Interviewer: The target is an Fe-S metabolism associated domain-containing protein: MGGMTDQPAPMPVLADLQEEYEFLDADDRYRLLIDLGRGLEDMPDALKTDTTLVRGCSAAVWVYPTVLDDGRLHFLADSNAAITKGIIALVLLTVQDRAPAEIGATDIEGALAPFDLKNQLSSNRTQGIPNMIALIRETAARYA

The starting binder is a nanobody: EVQLVESGGGLVQAGGSLRLSCVASGIDISNDILAWYRQPPGNERDWVATIDDDMTRYADSVKGRFTVSRDNAKNTLYLQMNSLEPEDTATYYCWDLDEDIWGQGTLVTVSS

A model of the two together, with the target as the first chain:
């Protein structure tokens, strides 16, 4: 099994990732986040605009929703910082390829809590996470 | 043209001190998460220290002896190494976690 990129089963992949992360020291946690970010789907530069920019992040963060044929949301996202791409990838694992109503019902913050990001990273890295989650929820509400 | 260049390595006797520098060019490292790693001869790269804003962390083997710091005006990361032991012999690398780039390394040899 090569990893989460071959099978979009966010719940089992997130639980496996959480289990691994829990036993890592701080250095290996940074490496895991950077590796996760390397797996982000490419976001075309044309989509990186003032409209898709998430406010309140110290690094640049862009998020763009697409709608699959069956109505599920598929987010494209990127950052100019490798560790921030990892944070984005982690957030997307909680919501990617799900119906808008499912995203709206998801306890995103609870799913992220075991990753302990505020203790792992300075506030410069984590202060934008609530805005990213809010954008995802607002997007899901518009498509519901 | 983004690069990190380590310097300050050399031969030092056990108990001595060295200060390593990692100078960044092509990027501003002021807000980046930065780390020092070392690769002892014939071994894998081991974590040494990380700085994120004002937060610092150290491997247990160097705690109390090594200090990581940065000078944003000089775009430079430092590692102050005191009370050096032969086991500290390694090539030392800096890593910018946000840019995901490594320096080429500087060799530290600690003789007994």
């Amino acid at each position: 099994m090569g990893g989460m990129t071959d099978q979009p089963a966010p719940m089992p992949v997130l639980a496996d990732l959480q289990e691994e992360y829990e036993f890592l020291d701080a250095d290996d946690r940074y490496r895991l986040l950077i590796d996760l970010g390397r797996g982000l789907e490419d976001m075309p530069d044309a989509l990186k605009t003032d409209t898709t920019l998430v406010r309140g992040c110290s690094a640049a963060v862009w998020v763009y929703p697409t709608v699959l044929d069956d109505g599920r949301l598929h987010f494209l996202a990127d950052s100019n910082a490798a560790i921030t791409k990892g944070i984005i990838a982690l957030v997307l694992l909680t919501v990617q390829d799900r119906a808008p109503a499912e995203i709206g019902a998801t306890d995103i913050e609870g799913a992220l809590a075991p990753f302990d990001l505020k203790n792992q990273l300075s506030s410069n890295r984590t202060q934008g996470i609530p805005n990213m989650i809010a954008l995802i929820r607002e997007t899901a509400a518009r498509y519901a | 043209e983004v690069q990190l260049v380590e310097s300050g390595g050399g031969l030092v006797q056990a108990g001595g001190s060295l200060r390593l520098s990692c100078v960044a060019s092509g990027i501003d490292i002021s807000n980046d998460i930065l780390a020092w790693y070392r690769q002892p001869p014939g071994n894998e790269r081991d974590w040494v220290a990380t700085i994120d804003d004002d937060m610092t962390r150290y491997a247990d083997s160097v705690k109390g002896r090594f200090t990581v710091s940065r000078d944003n005006a000089k775009n430079t990361l430092y590692l102050q190494m005191n009370s050096l032991e032969p086991e500290d012999t390694a090539t030392y690398y800096c890593w910018d976690l946000d840019e995901d780039i490594w320096g080429q390394g500087t060799l530290v040899t600690v003789s007994s």

How does it sit?

Designer: Every structure and binding effect here is a model prediction, and experiments could differ. Numbering is sequential along each chain, not an antibody scheme.

The nanobody's Ile33, Thr50 and Leu97 gather around Tyr30 on a target helix. Framework residues Tyr37 and Trp47 meet target Asp27, while CDR2 lies along the target stretch from Asn119 to Ser122. In CDR3, Asp98 and Asp100 form salt bridges with target Arg125 and Arg38, respectively.

Interviewer: The first design combines Asp53Asn and Leu97Phe. Asp53 in CDR2 grazes target Ser122 and Asn124, and Leu97 rests against target Tyr30 and Ile34. Does the pair improve binding, or is it a liability?

Designer: It's a large predicted liability, with no reliable binding pose. Losing the charge or crowding the helix with a ring could be responsible.

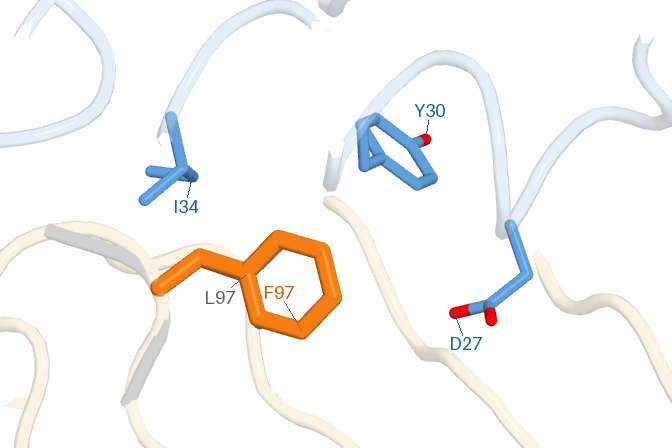
Leu97Phe near target Asp27, Tyr30 and Ile34, with the old side chain gray, the new one orange and target residues blue. Only one of the repeated predictions is pictured each time, with dashes for its possible hydrogen bonds; the text goes by what most predictions agree on, which may be fewer bonds.

Interviewer: How does Asp53Pro alone, at that same lightly touching position, compare with the parent sequence?

Designer: It falls far short in predicted affinity, and its placement is uncertain. Proline removes the carboxylate and restricts the backbone, either of which might unsettle CDR2.

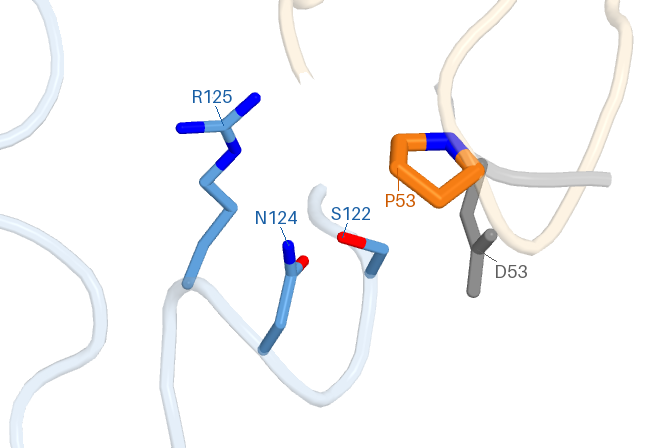
Asp53Pro beside target Ser122, Asn124 and Arg125.

Interviewer: Next are Arg57His and Tyr58Asp in CDR2. Arg57 touches target Ala26 and hydrogen-bonds to the Asn119 backbone; Tyr58 has no lasting contact. Would you classify the design as affinity-enhancing, affinity-reducing or neutral?

Designer: Affinity-enhancing, by prediction, so it becomes the parent sequence. His57 packs against target Ala26, Tyr30 and Gln120 and bonds to the Gln120 backbone, while Asp58 stays out of contact. The binder's Asp52 gains a hydrogen bond to target Tyr30 and a salt bridge to Arg125. The compact ring may fit better, though either mutation could contribute.

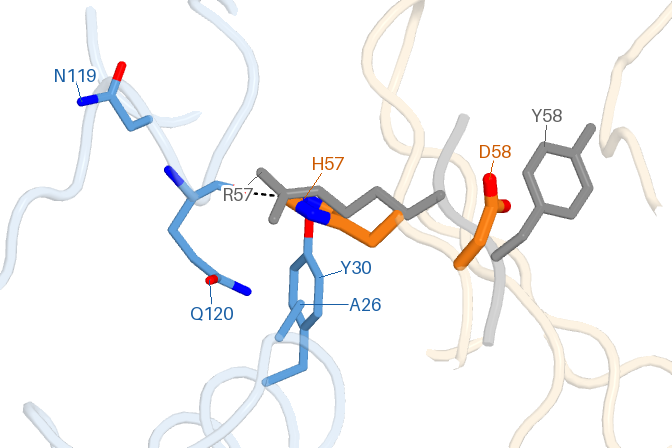
Arg57His and Tyr58Asp with target Ala26, Tyr30, Asn119 and Gln120.

Interviewer: Asp32 in CDR1 only brushes target Arg125. Does Asp32Tyr help or hurt?

Designer: It improves predicted binding and joins the parent sequence. Tyr32 also just brushes Arg125, and the binder's Asp100 loses its salt bridge to target Arg38, so the contacts don't explain the gain.

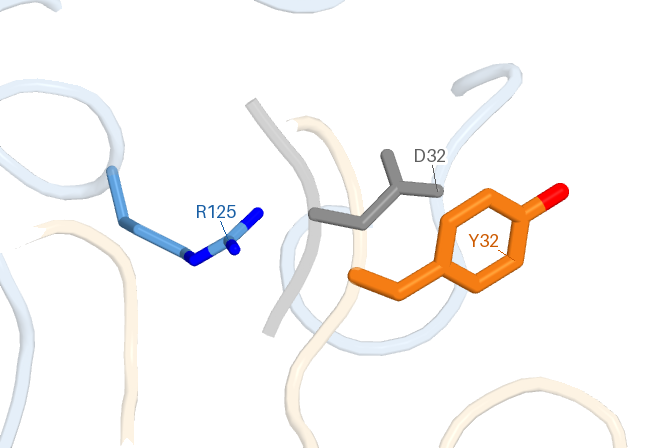
Asp32Tyr near target Arg125.

Interviewer: Asp52 in CDR2 now hydrogen-bonds to target Tyr30 and Ser122 and pairs with Arg125. How does Asp52Asn compare with the parent sequence?

Designer: Its predicted affinity is far lower, and no dependable pose emerges. Asparagine is nearly the same size but is uncharged and swaps an acceptor oxygen for a donor group. That suggests the site needs the carboxylate itself.

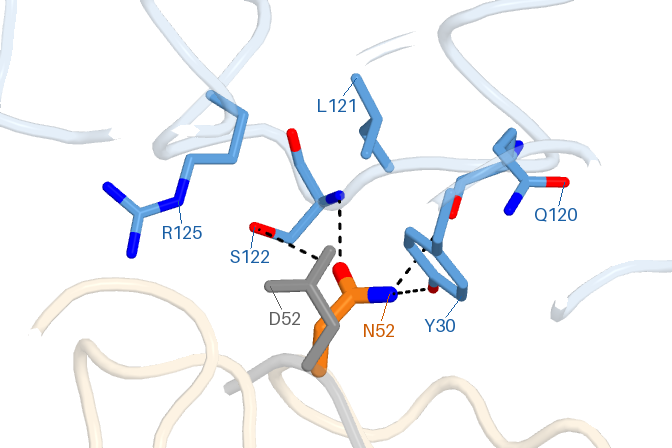
Asp52Asn among target Tyr30, Gln120, Leu121, Ser122 and Arg125.

Interviewer: Classify Ile33Thr, Asp52Asn and Leu97Phe together. Ile33 in CDR1 packs against target Tyr30, Ile83 and Arg125, Asp52 holds its polar network, and Leu97 touches target Tyr30 and Ile34.

Designer: Strongly affinity-reducing in the model, and the nanobody sits differently. Thr33 has no stable partner, Asn52 meets target Asn80, and Phe97 moves to target Ala59, Ala81, Ile83 and Arg125. Changing so many of target Tyr30's neighbors probably undoes the original fit, though Asp52Asn could suffice.

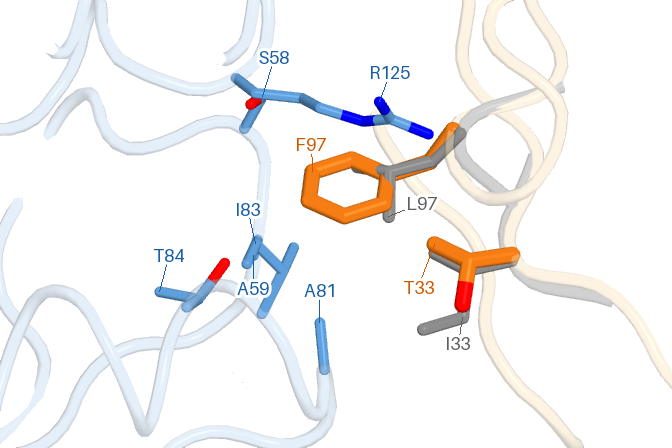
Leu97Phe and Ile33Thr, with the old binder laid onto the new pose, near target Ser58, Ala59, Ala81, Ile83, Thr84 and Arg125.

Interviewer: Tyr32 skims target Arg125, and Asp52 forms a salt bridge with it. Are Tyr32Glu and Asp52Tyr an improvement or a liability?

Designer: A severe liability, as predicted, with no trustworthy pose. An acid at 32 seems not to replace the one lost at 52, though the separate effects are unknown.

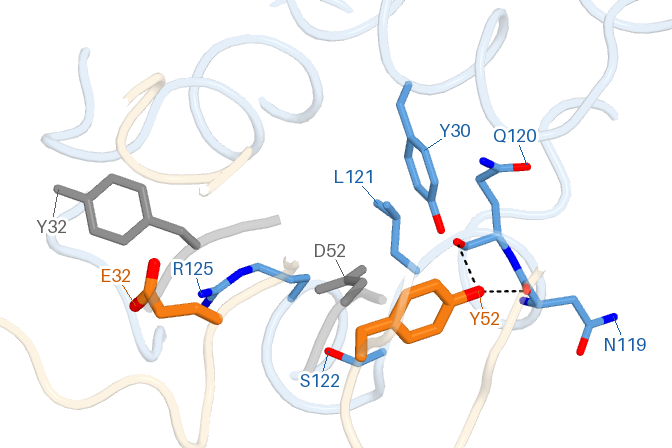
Asp52Tyr and Tyr32Glu with target Tyr30, Asn119, Gln120, Leu121, Ser122 and Arg125.

Interviewer: Ile33 lies against target Tyr30, Ile83 and Arg125, and Asp53 now hydrogen-bonds to target Asn124. How does Ile33Phe with Asp53Val measure up?

Designer: Far below the parent sequence in expected affinity, and the model can't place it confidently. Valine's side chain cannot hydrogen-bond, and phenylalanine may be too bulky for isoleucine's space.

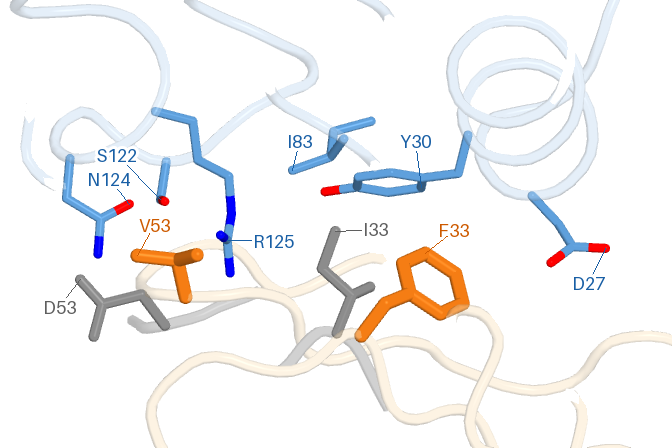
Ile33Phe and Asp53Val, laid onto the earlier pose, near target Asp27, Tyr30, Ile83, Ser122, Asn124 and Arg125.

Interviewer: Asn31Glu comes with Ile33Trp. The binder's Asn31 hardly reaches target Arg125, while Ile33 has that same packing. Which class is this?

Designer: Affinity-reducing, according to the prediction. Glu31 makes a backbone hydrogen bond with target Arg125, and Trp33 meets target Tyr30 and Leu121 but leaves Ile83 and Arg125. The binder's Thr50 and Asp52 both lose Tyr30, so the large ring may be displacing useful contacts.

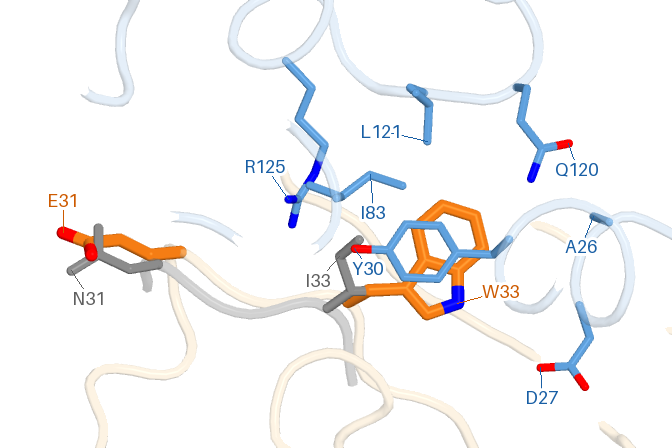
Ile33Trp and Asn31Glu with target Ala26, Asp27, Tyr30, Ile83, Gln120, Leu121 and Arg125.

Interviewer: Consider Tyr32Asp, Thr50Tyr and Trp95Gln. Tyr32 grazes target Arg125, Thr50 in CDR2 touches target Tyr30, and Trp95 in CDR3 leans on target Arg31. Do they improve binding?

Designer: They're a major predicted liability. Asp32 still only grazes Arg125, Tyr50 hydrogen-bonds to target Asp27, and Gln95 to target Arg31. But the binder's Asp52 loses target Tyr30, perhaps crowded out by Tyr50, and the favorable Tyr32 is gone. New hydrogen bonds need not offset such losses.

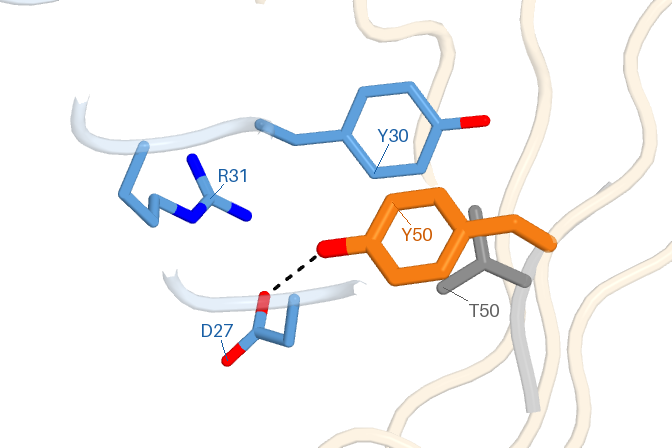
Thr50Tyr beside target Asp27, Tyr30 and Arg31.

Interviewer: How does Asp52Trp compare, replacing the acid that links target Tyr30, Ser122 and Arg125?

Designer: It falls well short of the parent sequence in predicted affinity, without a settled pose. A bulky, uncharged indole presumably cannot reproduce that polar network.

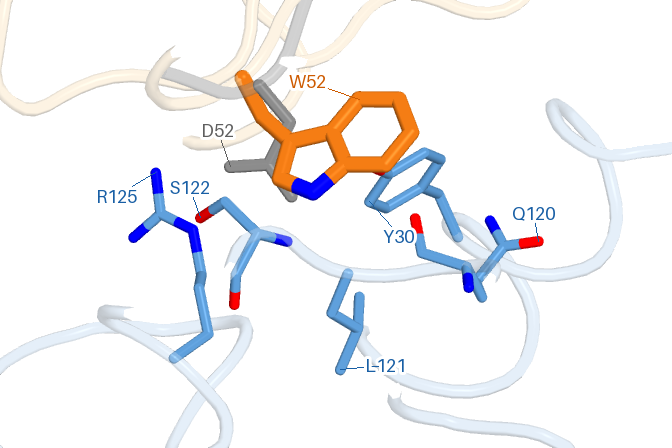
Asp52Trp, laid onto the earlier pose, with target Tyr30, Gln120, Leu121, Ser122 and Arg125.

Interviewer: Classify Asp52Ser, Met55Lys and His57Tyr, all in CDR2. Besides Asp52's network, this involves Met55's packing along target Asn119, Gln120 and Leu121, and His57's contacts with target Ala26, Tyr30 and Gln120.

Designer: Sharply affinity-reducing, the model predicts, and the pose is unresolved. Serine lacks the charge that seems necessary at 52, so we learn little about the other mutations.

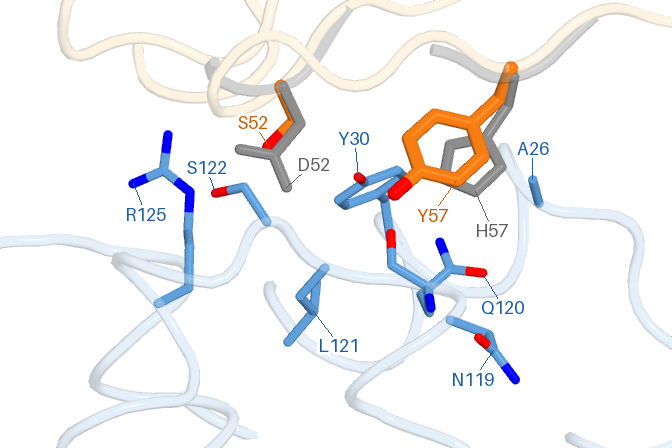
Asp52Ser and His57Tyr, laid onto the earlier pose, with target Ala26, Tyr30, Asn119, Gln120, Leu121, Ser122 and Arg125.

Interviewer: Asp53 bonds to target Asn124, and Asp98 in CDR3 now only skims target Ile34, Ala82 and Ile83. Is Asp53Gly with Asp98Gly a gain or a liability?

Designer: A large predicted liability, with no convincing pose. The glycines remove acidic side chains and may loosen both loops.

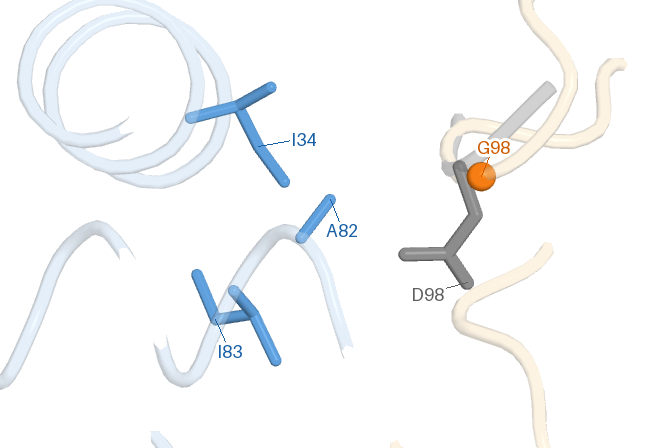
Asp98Gly, laid onto the earlier pose, near target Ile34, Ala82 and Ile83.

Interviewer: And how does Asp98Ser alone compare, given those faint contacts?

Designer: It closely matches the parent sequence in predicted affinity and isn't carried forward. Ser98 just reaches target Ala82. The charge at 98 appears dispensable in this setting.

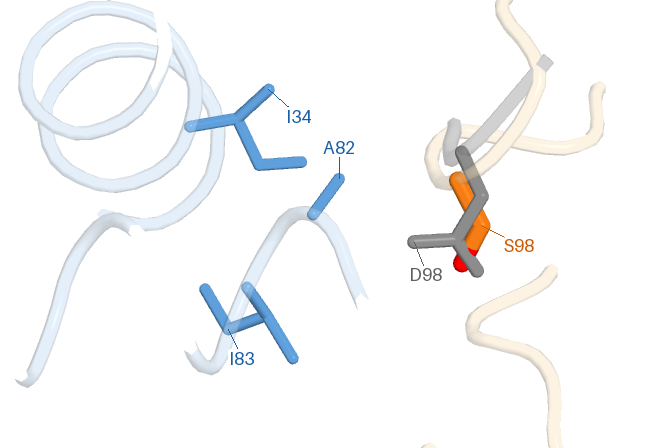
Asp98Ser near target Ile34, Ala82 and Ile83.

Interviewer: Where would you class Asn31Asp, Asp52His and Asp98Thr together? Asn31 and Asp98 touch the target lightly, while Asp52 engages target Tyr30, Ser122 and Arg125.

Designer: As strongly affinity-reducing in the prediction, with no clear placement. Losing the acid at 52 is the likeliest cause, although it isn't isolated here.

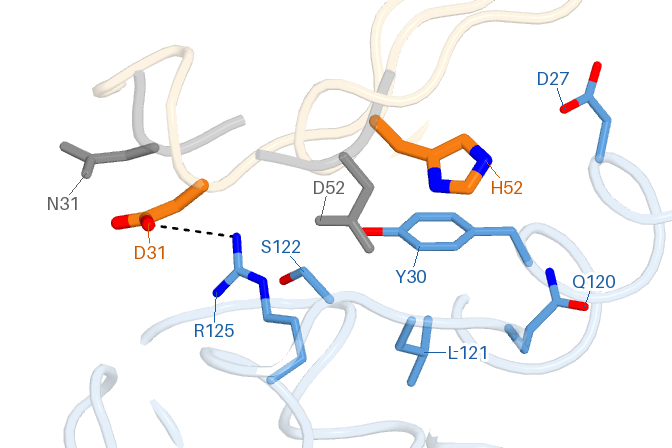
Asp52His and Asn31Asp with target Asp27, Tyr30, Gln120, Leu121, Ser122 and Arg125.

Interviewer: Asn31Phe and Asp98Gly alter those same light contacts, at target Arg125 and around target Ala82. Do they help or hurt?

Designer: They hurt predicted binding greatly. Phe31 barely reaches Arg125, Gly98 keeps no steady contact, and the binder's Asp52 stops packing against target Ser122. These small shifts hardly explain the drop; a looser CDR3 or an exposed phenyl ring might contribute.

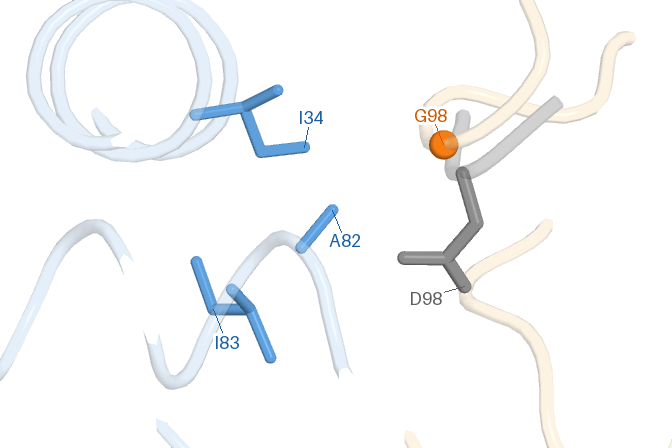
Asp98Gly near target Ile34, Ala82 and Ile83.

Interviewer: Take Asp53Glu, Trp95Glu and Asp98Glu. Asp53 bonds to target Asn124, Trp95 rests on target Arg31, and Asp98 skims the area around target Ala82. How does this design compare?

Designer: It outperforms the parent sequence in predicted affinity and replaces it. Glu53 hydrogen-bonds to target Ser122 and Asn124, Glu95 forms a salt bridge with target Arg31, and Glu98 bonds to the target's Ala82 backbone. The binder's Asp52 gives up a hydrogen bond to Ser122, and Leu97 leaves target Ile34. Longer reach and charge pairing plausibly help, but no single mutation can take the credit.

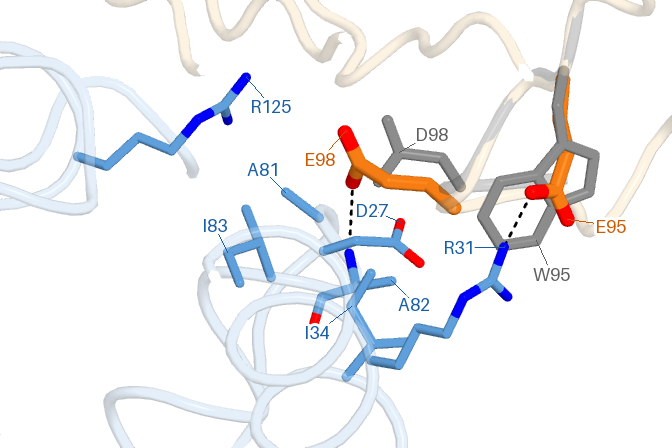
Asp98Glu and Trp95Glu with target Asp27, Arg31, Ile34, Ala81, Ala82, Ile83 and Arg125.

Interviewer: Leu97 still packs against target Tyr30. Classify Leu97Ala.

Designer: Strongly affinity-reducing, by prediction. Ala97 loses Tyr30 and only brushes target Ile34. The binder's Asp52 also loses its hydrogen bond to Tyr30, and His57 its packing on target Gln120. Leucine probably braces the tyrosine for its other partners, which a methyl group is too short to do.

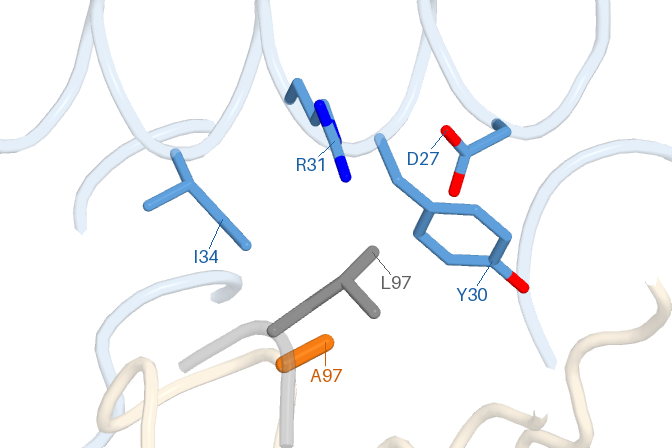
Leu97Ala beside target Asp27, Tyr30, Arg31 and Ile34.

Interviewer: Which design comes out best overall?

Designer: The one carrying Asp32Tyr, Asp53Glu, Arg57His, Tyr58Asp, Trp95Glu and Asp98Glu. It is predicted to bind far better than the start, with a confidently modelled interface: EVQLVESGGGLVQAGGSLRLSCVASGIDISNYILAWYRQPPGNERDWVATIDEDMTHDADSVKGRFTVSRDNAKNTLYLQMNSLEPEDTATYYCEDLEEDIWGQGTLVTVSS

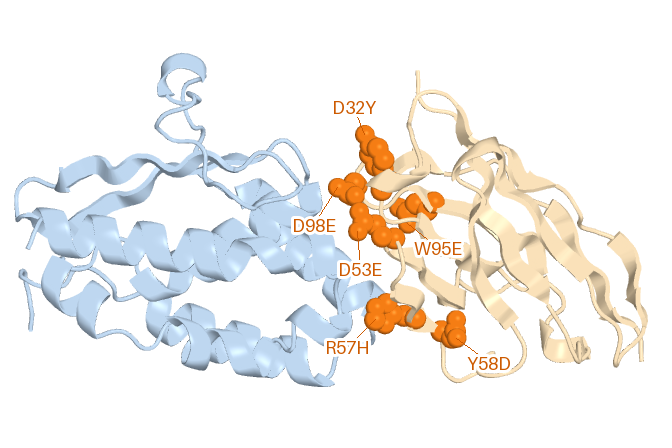
The whole final complex, with the target pale blue, the binder pale orange and side chains that differ from the start as orange spheres.

Interviewer: What does this target want from a binder?

Designer: The predictions favor a close fit around target Tyr30, made by the binder's Ile33, Thr50, His57 and Leu97, with Asp52 linking that tyrosine to target Ser122 and Arg125. Framework Tyr37 and Trp47 cover target Asp27, and Met55 lies along Asn119 to Leu121. Around this core, the favored combination has glutamates at 53, 95 and 98, facing the target's Ser122 and Asn124, its Arg31 and its Ala82 backbone, respectively. Tyrosine is preferred to aspartate at 32, for unclear reasons.

They argue against replacing Asp52, even with asparagine, shrinking Leu97 to alanine, or putting proline at 53. Aromatic rings at 33, 50 or 97, other uncharged residues at 53 and glycine at 98 also look risky, though those appear only alongside other mutations.